# Reading a minibinder interface, side chain by side chain

A leucine on one of the target's strands lies among aromatic side chains from two helices of the binder. The target is an invasion associated locus B family protein from Sphingomonadales, and the binder is a 78-residue, three-helix minibinder. All structures and outcomes here come from computation, not experiment.

Target sequence: MISFLFALAFGAQTAPASAPAAAPAAPAPGVWTFRESTDPAQPKSSTATVRAADGSRLLLRCDTVNVPIVSVQFMPKPAVAAGDSRIVTLTLDEGLADMTSWLFPGKGAYNGETAEVFLIVEEIAKAKKVRIGFPEGETMVEREFAGPGGDAMFRKVYATCGMPYAMPSVTPAPKKQ

Starting binder: MSPEQKKRMKHYGEITEKFYKSISKTPKYLALAKEKNEAMEEDAATGTMKAVIKFARALKKFRTYLQKEYKKFKAAYQ

Co-folded model of the target and the binder:
Amino acid sequence: MISFLFALAFGAQTAPASAPAAAPAAPAPGVWTFRESTDPAQPKSSTATVRAADGSRLLLRCDTVNVPIVSVQFMPKPAVAAGDSRIVTLTLDEGLADMTSWLFPGKGAYNGETAEVFLIVEEIAKAKKVRIGFPEGETMVEREFAGPGGDAMFRKVYATCGMPYAMPSVTPAPKKQ
Amino acid sequence: MSPEQKKRMKHYGEITEKFYKSISKTPKYLALAKEKNEAMEEDAATGTMKAVIKFARALKKFRTYLQKEYKKFKAAYQ
């Protein structure tokens, strides 16, 4: 039987009496944001990220340091130390929990397997709720996130890596533009 | 998390556990899981586009099968 940890409810924040002019608000929990690297001296990267109320994150990331890799990452609060791979449980809406092995390089869970990531991403794009968890010692770390409301940001992440937004077997690699 | 969200999460965890108990030793599940795992190992060992495509197809078939069977199971469970 899988035990799980409940996410802490996040209370409303009050604005300061003399709020700083024009300072951008931090993204609210459940709001997906896209970010792209801006430093041309560094390898290109991009992320699509959502936060839970406790600051835990779910993200899709493109890295181009070596070969291009698109990954799904789950970064709970508090961070999880590096360790052996573990079964990560991923549940989309009221669907069947997917149970697959992810890496734990430090901070959280990482999945960079090309075919598996695209299946997950395609399903997350359609989901209203994403629940993800893994065992930590004798307990479960588990969080729930809002879905992105479509695949627009995910397509941007794949574009950063020059990778087709498709299963490898169903779409030829896109021609260079 | 609201009390209603906690209740729903517990309910779905119970259904999921019973589903996997009902399917995990059946011949078709075992055959599809084996096909997926063998294709995964071949992909890891060779890295060719042919191996990547074979694994992708096996993985999609396995997940599609489980999703269809879970729909039936969940409908009957309630």

That leucine is target L96, touched by binder F19, Y20, L66 and Y70. Binder helix 1 also reaches target R131 and E142, while helix 3 lies against target A115, L119 and P168. Each design makes substitutions in the parent, the best binder so far, and is compared with it.

## 1. Y12->E

Y12, in helix 1, packs against target E94 and hydrogen-bonds to it. Is binding impaired by Y12->E?

Prediction: Not at all; modelled binding is enhanced. The pose shifts, E12 forms a salt bridge with target R131, and binder R63 now packs against target D98. Pairing opposite charges probably explains the gain. This design becomes the parent.

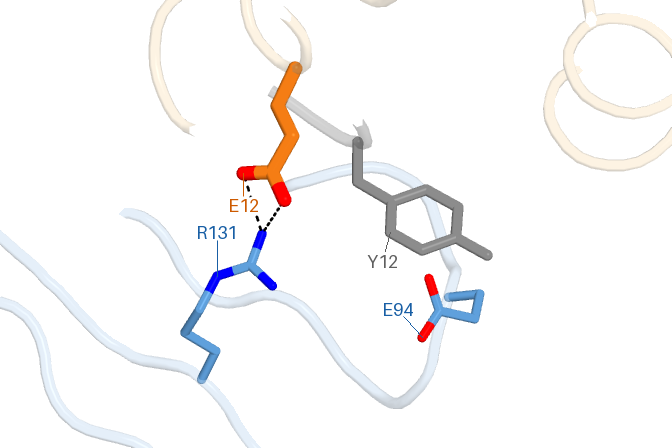
Y12->E beside target E94 and R131, with the old side chain gray, the new one orange and target residues blue. Here and below, any dashes link polar atoms that lie close in one sampled model; a bond that most other predictions lack is treated as absent in the text.

## 2. Y20->D and Q67->Y

Y20 in helix 1 and Q67 in helix 3 both touch target L96, and Q67 hydrogen-bonds to its backbone. Is Y20->D with Q67->Y favourable or unfavourable for binding?

Prediction: Strongly unfavourable, with no reliable pose computed. Aspartate may sit badly against a nonpolar leucine, or tyrosine may be too bulky at 67; their effects cannot be separated.

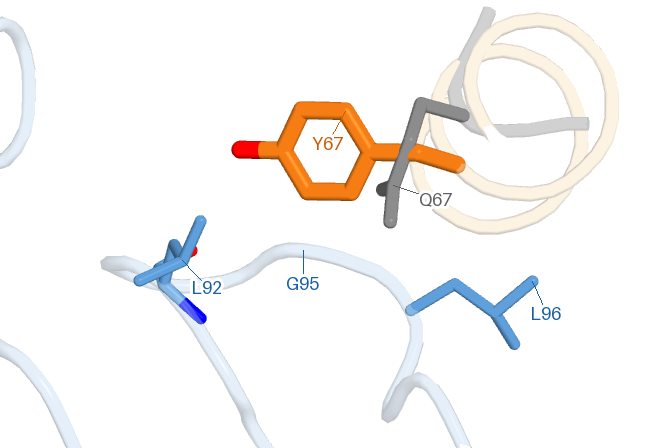
Q67->Y laid onto the parent's pose, near target L92, G95 and L96.

## 3. T16->L

T16, in helix 1, only grazes target L96. Gain, loss or no change from T16->L?

Prediction: A large loss in expected binding. The binder cannot be placed confidently, perhaps because there is too little room for leucine's longer side chain.

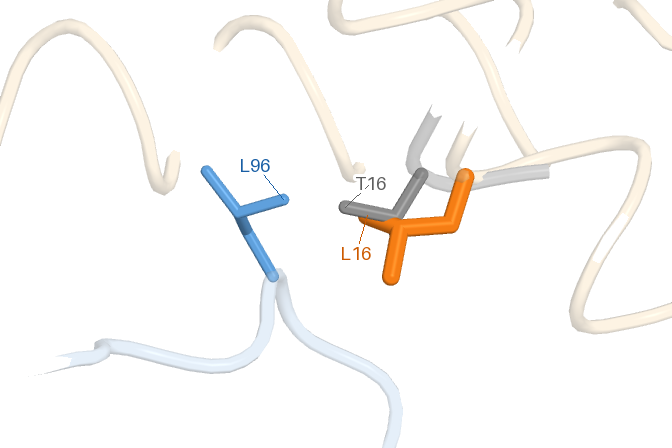
T16->L laid onto the parent's pose, near target L96.

## 4. I53->E

I53, in helix 3, rests on target P168, S169 and V170. Could I53->E weaken the interaction with the target?

Prediction: Yes, it is expected to weaken it greatly. No dependable pose emerges. Glutamate is costly to remove from water, and this largely nonpolar patch probably offers little in return.

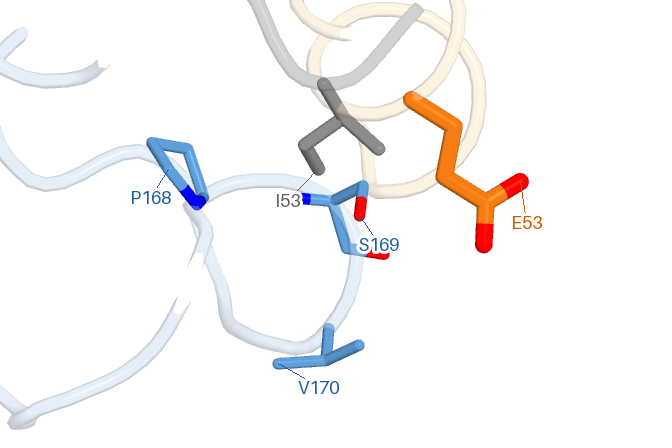
I53->E beside target P168, S169 and V170.

## 5. R8->H and R63->F

R8, in helix 1, sits near the similarly charged target R131. R63, in helix 3, forms salt bridges with target D98 and E123. Is binding impaired by R8->H with R63->F?

Prediction: Yes, modelled binding is impaired, and the pose is uncertain. A ring with no polar group may be a poor match for the acids around position 63, although R8->H could also contribute.

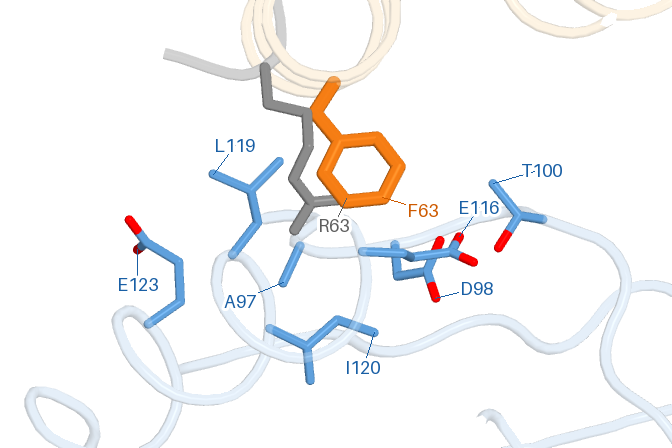
R63->F among target residues including D98, L119 and E123.

## 6. M1->K

M1, in the loop at the binder's N-terminus, has no consistent contact with the target. Is M1->K favourable or unfavourable for binding?

Prediction: Strongly unfavourable, and the modelled binder finds no clear placement. The contacts do not explain this result.

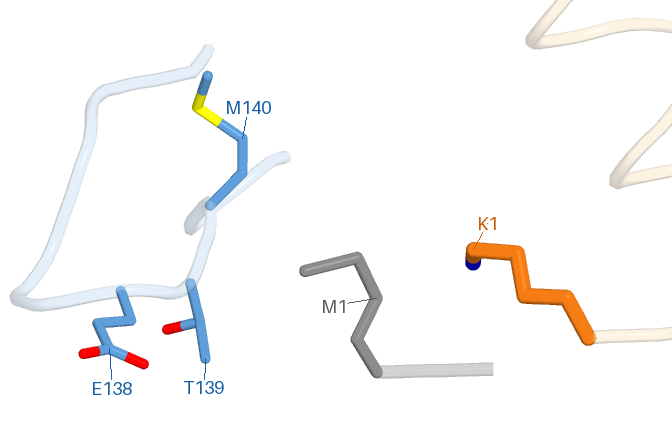
M1->K laid onto the parent's pose, with target E138, T139 and M140.

## 7. I53->Q and Y70->F

In helix 3, I53 covers target P168, S169 and V170, while Y70 lies on target G95 and L96. Gain, loss or no change from I53->Q with Y70->F?

Prediction: A large computed loss, without a trustworthy pose. Alongside design 4, this suggests that position 53 prefers a nonpolar side chain, but the pair alone cannot establish that.

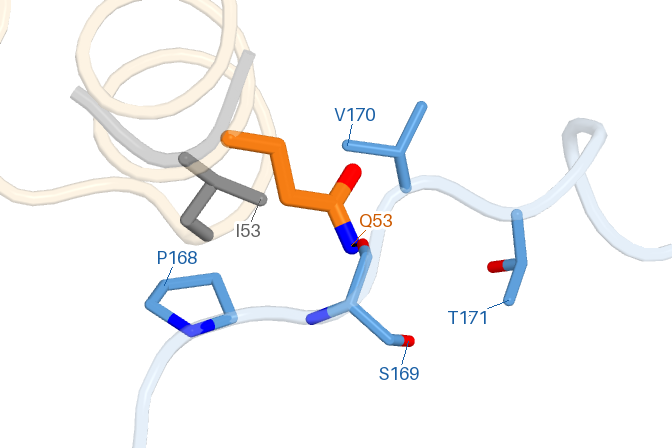
I53->Q beside target P168, S169, V170 and T171.

## 8. R8->W and K60->W

R8 lies near target R131. K60, in helix 3, touches target L119 and M167 and forms a salt bridge with target E122. Could R8->W with K60->W weaken the interaction?

Prediction: Yes, weaker binding is expected, and the pose is unresolved. Either bulky tryptophan might crowd the interface, and neither is tested alone.

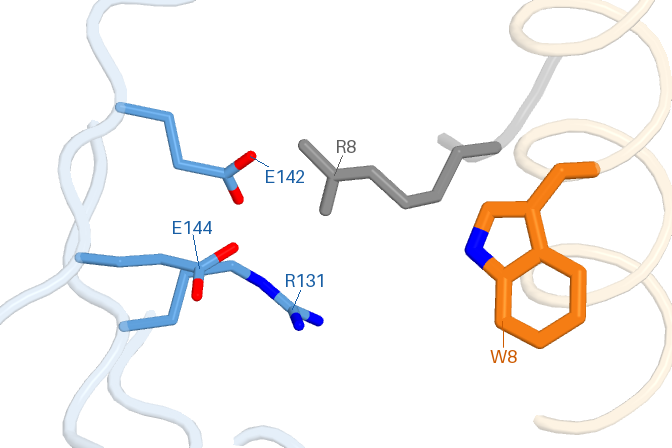
R8->W laid onto the parent's pose, near target R131, E142 and E144.

## 9. M40->K

M40, in helix 2, makes no lasting contact with the target. Is binding impaired by M40->K?

Prediction: Not at all; predicted binding is greatly enhanced. K40 forms a salt bridge with target E116, probably helping by bringing helix 2 into the interface.

Elsewhere, binder Y20 gains a hydrogen bond to the backbone of target A97, and binder L59 and R63 settle against target A115 and L119, respectively. Binder K60 loses its packing and Q67 its bond to the target backbone. This design becomes the parent, carrying E12 and K40.

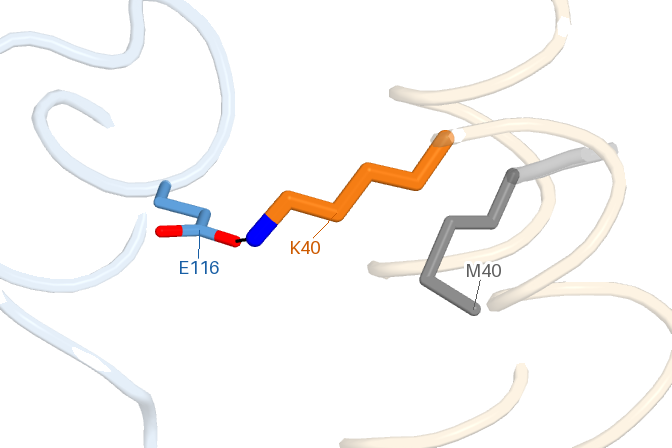
M40->K beside target E116.

## 10. M9->Y and H11->D

In helix 1, M9 leans on target R131 and E142, while H11 has no regular target partner. Is M9->Y with H11->D favourable or unfavourable for binding?

Prediction: Neither; it looks neutral in the model. Y9 still touches target R131 and trades packing on E142 for a hydrogen bond to target E144, plausibly an even exchange. D11 remains unengaged, and the parent stays.

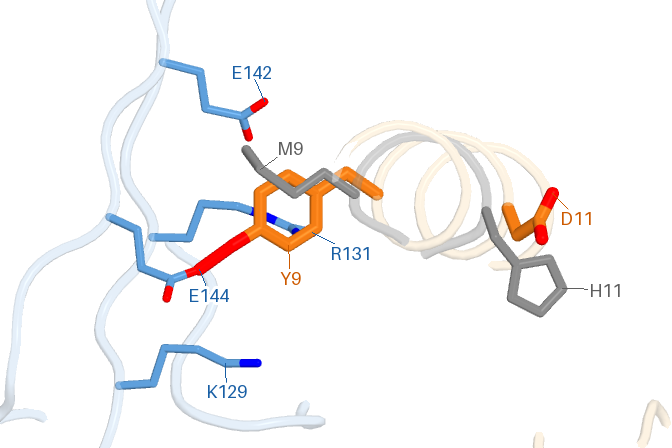
M9->Y and H11->D with target K129, R131, E142 and E144.

## 11. F19->L

F19, in helix 1, presses against target L96. Gain, loss or no change from F19->L?

Prediction: A large loss in modelled binding. L19 only brushes target L96. Binder Y20 also loses its contacts with target L96 and A97, and binder K60 its salt bridge. Leucine is nonpolar too, so the size and shape of the ring seem to matter.

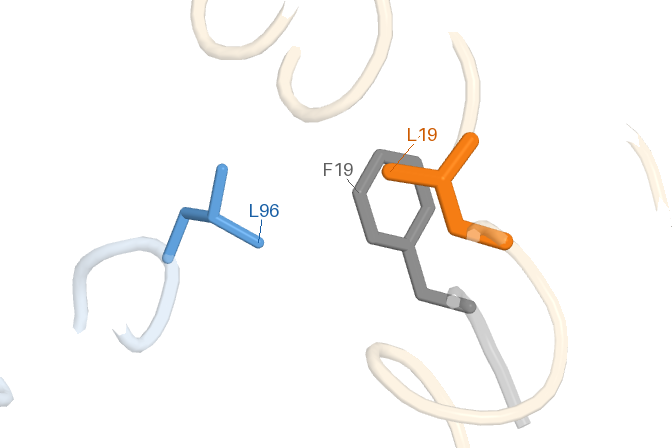
F19->L beside target L96.

## 12. Y20->L

Y20 touches target L96 and M99 and hydrogen-bonds to the backbone of target A97. Could Y20->L weaken the interaction?

Prediction: Unlikely; it is expected to stay similar. The pose shifts and L20 rests on target I87 and M99. Binder M9 and T16 gain contacts, while I53, A56 and K60 lose some. Nonpolar packing appears sufficient at position 20. The parent is retained.

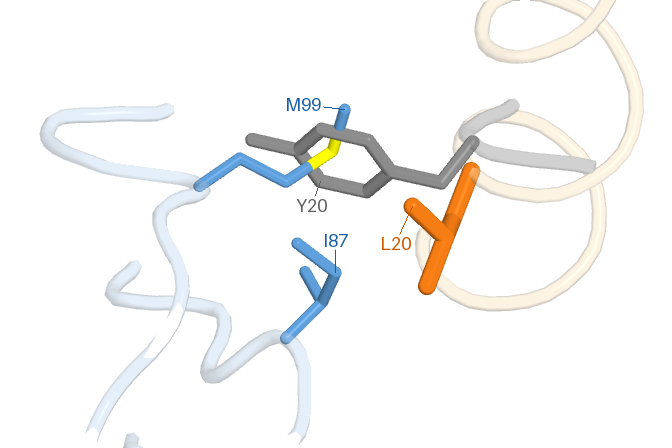
Y20->L near target I87 and M99, with the parent laid onto the new pose.

## 13. Y70->F

Y70 lies across target G95 and L96. Is binding impaired by Y70->F alone?

Prediction: No, computed binding is preserved. F70 keeps both contacts, so the hydroxyl looks dispensable. This points to I53->Q as the likelier problem in design 7, although that design has a different parent. Y70 stays.

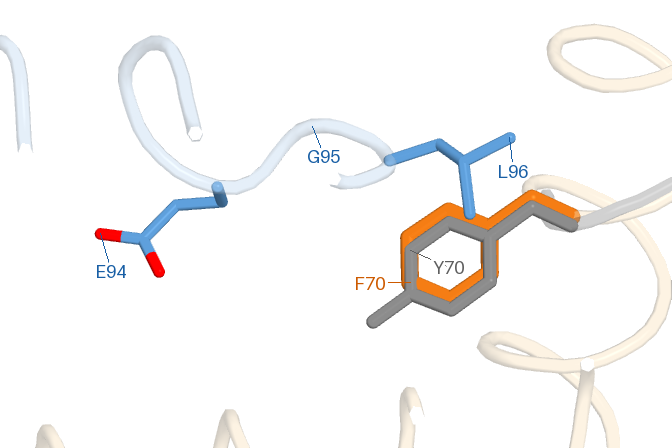
Y70->F beside target E94, G95 and L96.

## 14. M9->Q and Q67->H

M9 contacts target R131 and E142, and in this parent Q67 hydrogen-bonds to target E123. Is M9->Q with Q67->H favourable or unfavourable for binding?

Prediction: Neither; the computed effect is about neutral. Q9 keeps the contact with target R131, while H67 touches target L96 and D98 and hydrogen-bonds to D98. One acidic partner may simply replace another. Neither substitution is carried forward.

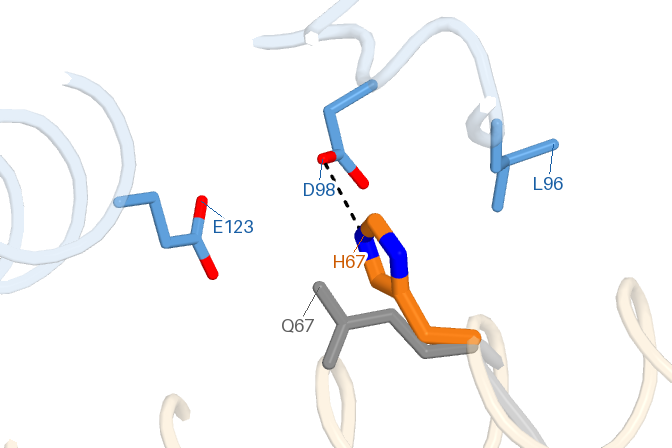
Q67->H beside target L96, D98 and E123.

## 15. K60->E and R63->H

K60 forms a salt bridge with target E122. R63 forms one with target E123, touches target D98 and L119, and hydrogen-bonds to the backbone of target L96. Gain, loss or no change from K60->E with R63->H?

Prediction: A gain in expected binding, despite losing both salt bridges. E60 packs against target L119 and M167. H63 lies on target A97 and L119 and hydrogen-bonds to the A97 backbone. Binder E12 gains a salt bridge with target K129 but nears the like-charged target E144, and binder Y20 and A56 lose contacts.

Fit may matter more than charge around target L119, though neither substitution can be credited alone. This design becomes the parent.

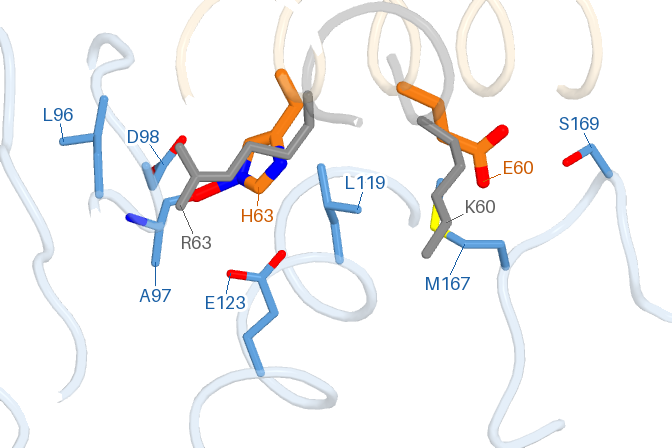
K60->E and R63->H among target residues including A97, L119, E123 and M167.

## 16. G13->L

G13, in helix 1, makes only faint contact with target E142. Could G13->L weaken the interaction?

Prediction: Yes, much weaker binding is expected. L13 still scarcely reaches target E142. Binder A56 and L66 gain packing, but E12 loses its salt bridge to target K129, Y20 its contact with target I87, and Q67 its bond to the backbone of target L96. The added bulk may disturb how helix 1 sits, and the parent is kept.

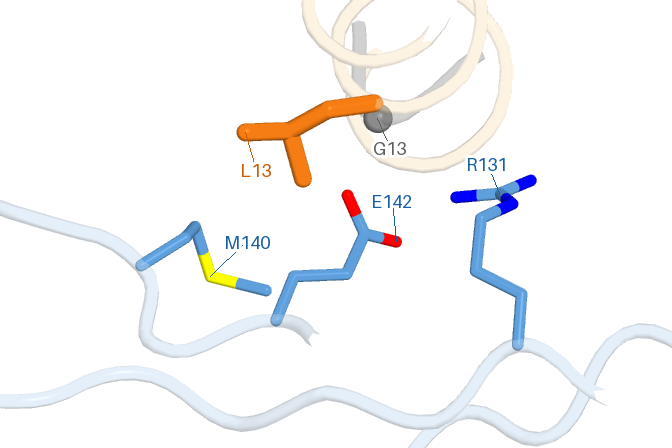
G13->L beside target R131, M140 and E142.

## What the predictions favour

Design 15 is the best overall. It carries Y12->E, M40->K, K60->E and R63->H, and is predicted to bind far better than the start, in a confidently modelled pose.

Final binder: MSPEQKKRMKHEGEITEKFYKSISKTPKYLALAKEKNEAKEEDAATGTMKAVIKFARALEKFHTYLQKEYKKFKAAYQ

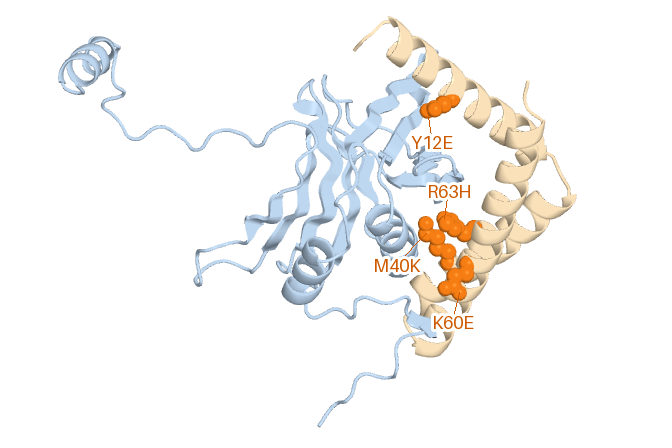
The final complex, with the target pale blue, the binder pale orange and side chains that differ from the start as orange spheres.

The predictions favour a nonpolar core flanked by charge pairs. Target L96 is well served by aromatic rings at binder positions 19 and 70, and position 20 accepts tyrosine or leucine. Binder V52, I53, F55 and L59 cover the target helices around P168 and A115. On the flanks, an acid at binder 12 meets target K129 and R131, and a lysine at binder 40 meets target E116.

Near target L119, binder E60 and H63 are favoured as a pair. Binder position 9 appears tolerant, and 67 seems to accept a modestly sized hydrogen-bonding side chain.

The predictions argue against shrinking binder F19 to leucine, enlarging G13 or T16 to leucine, and making I53 charged or, probably, polar. They also disfavour M1->K, for no evident reason, and the binder pairs D20 with Y67, H8 with F63, and W8 with W60.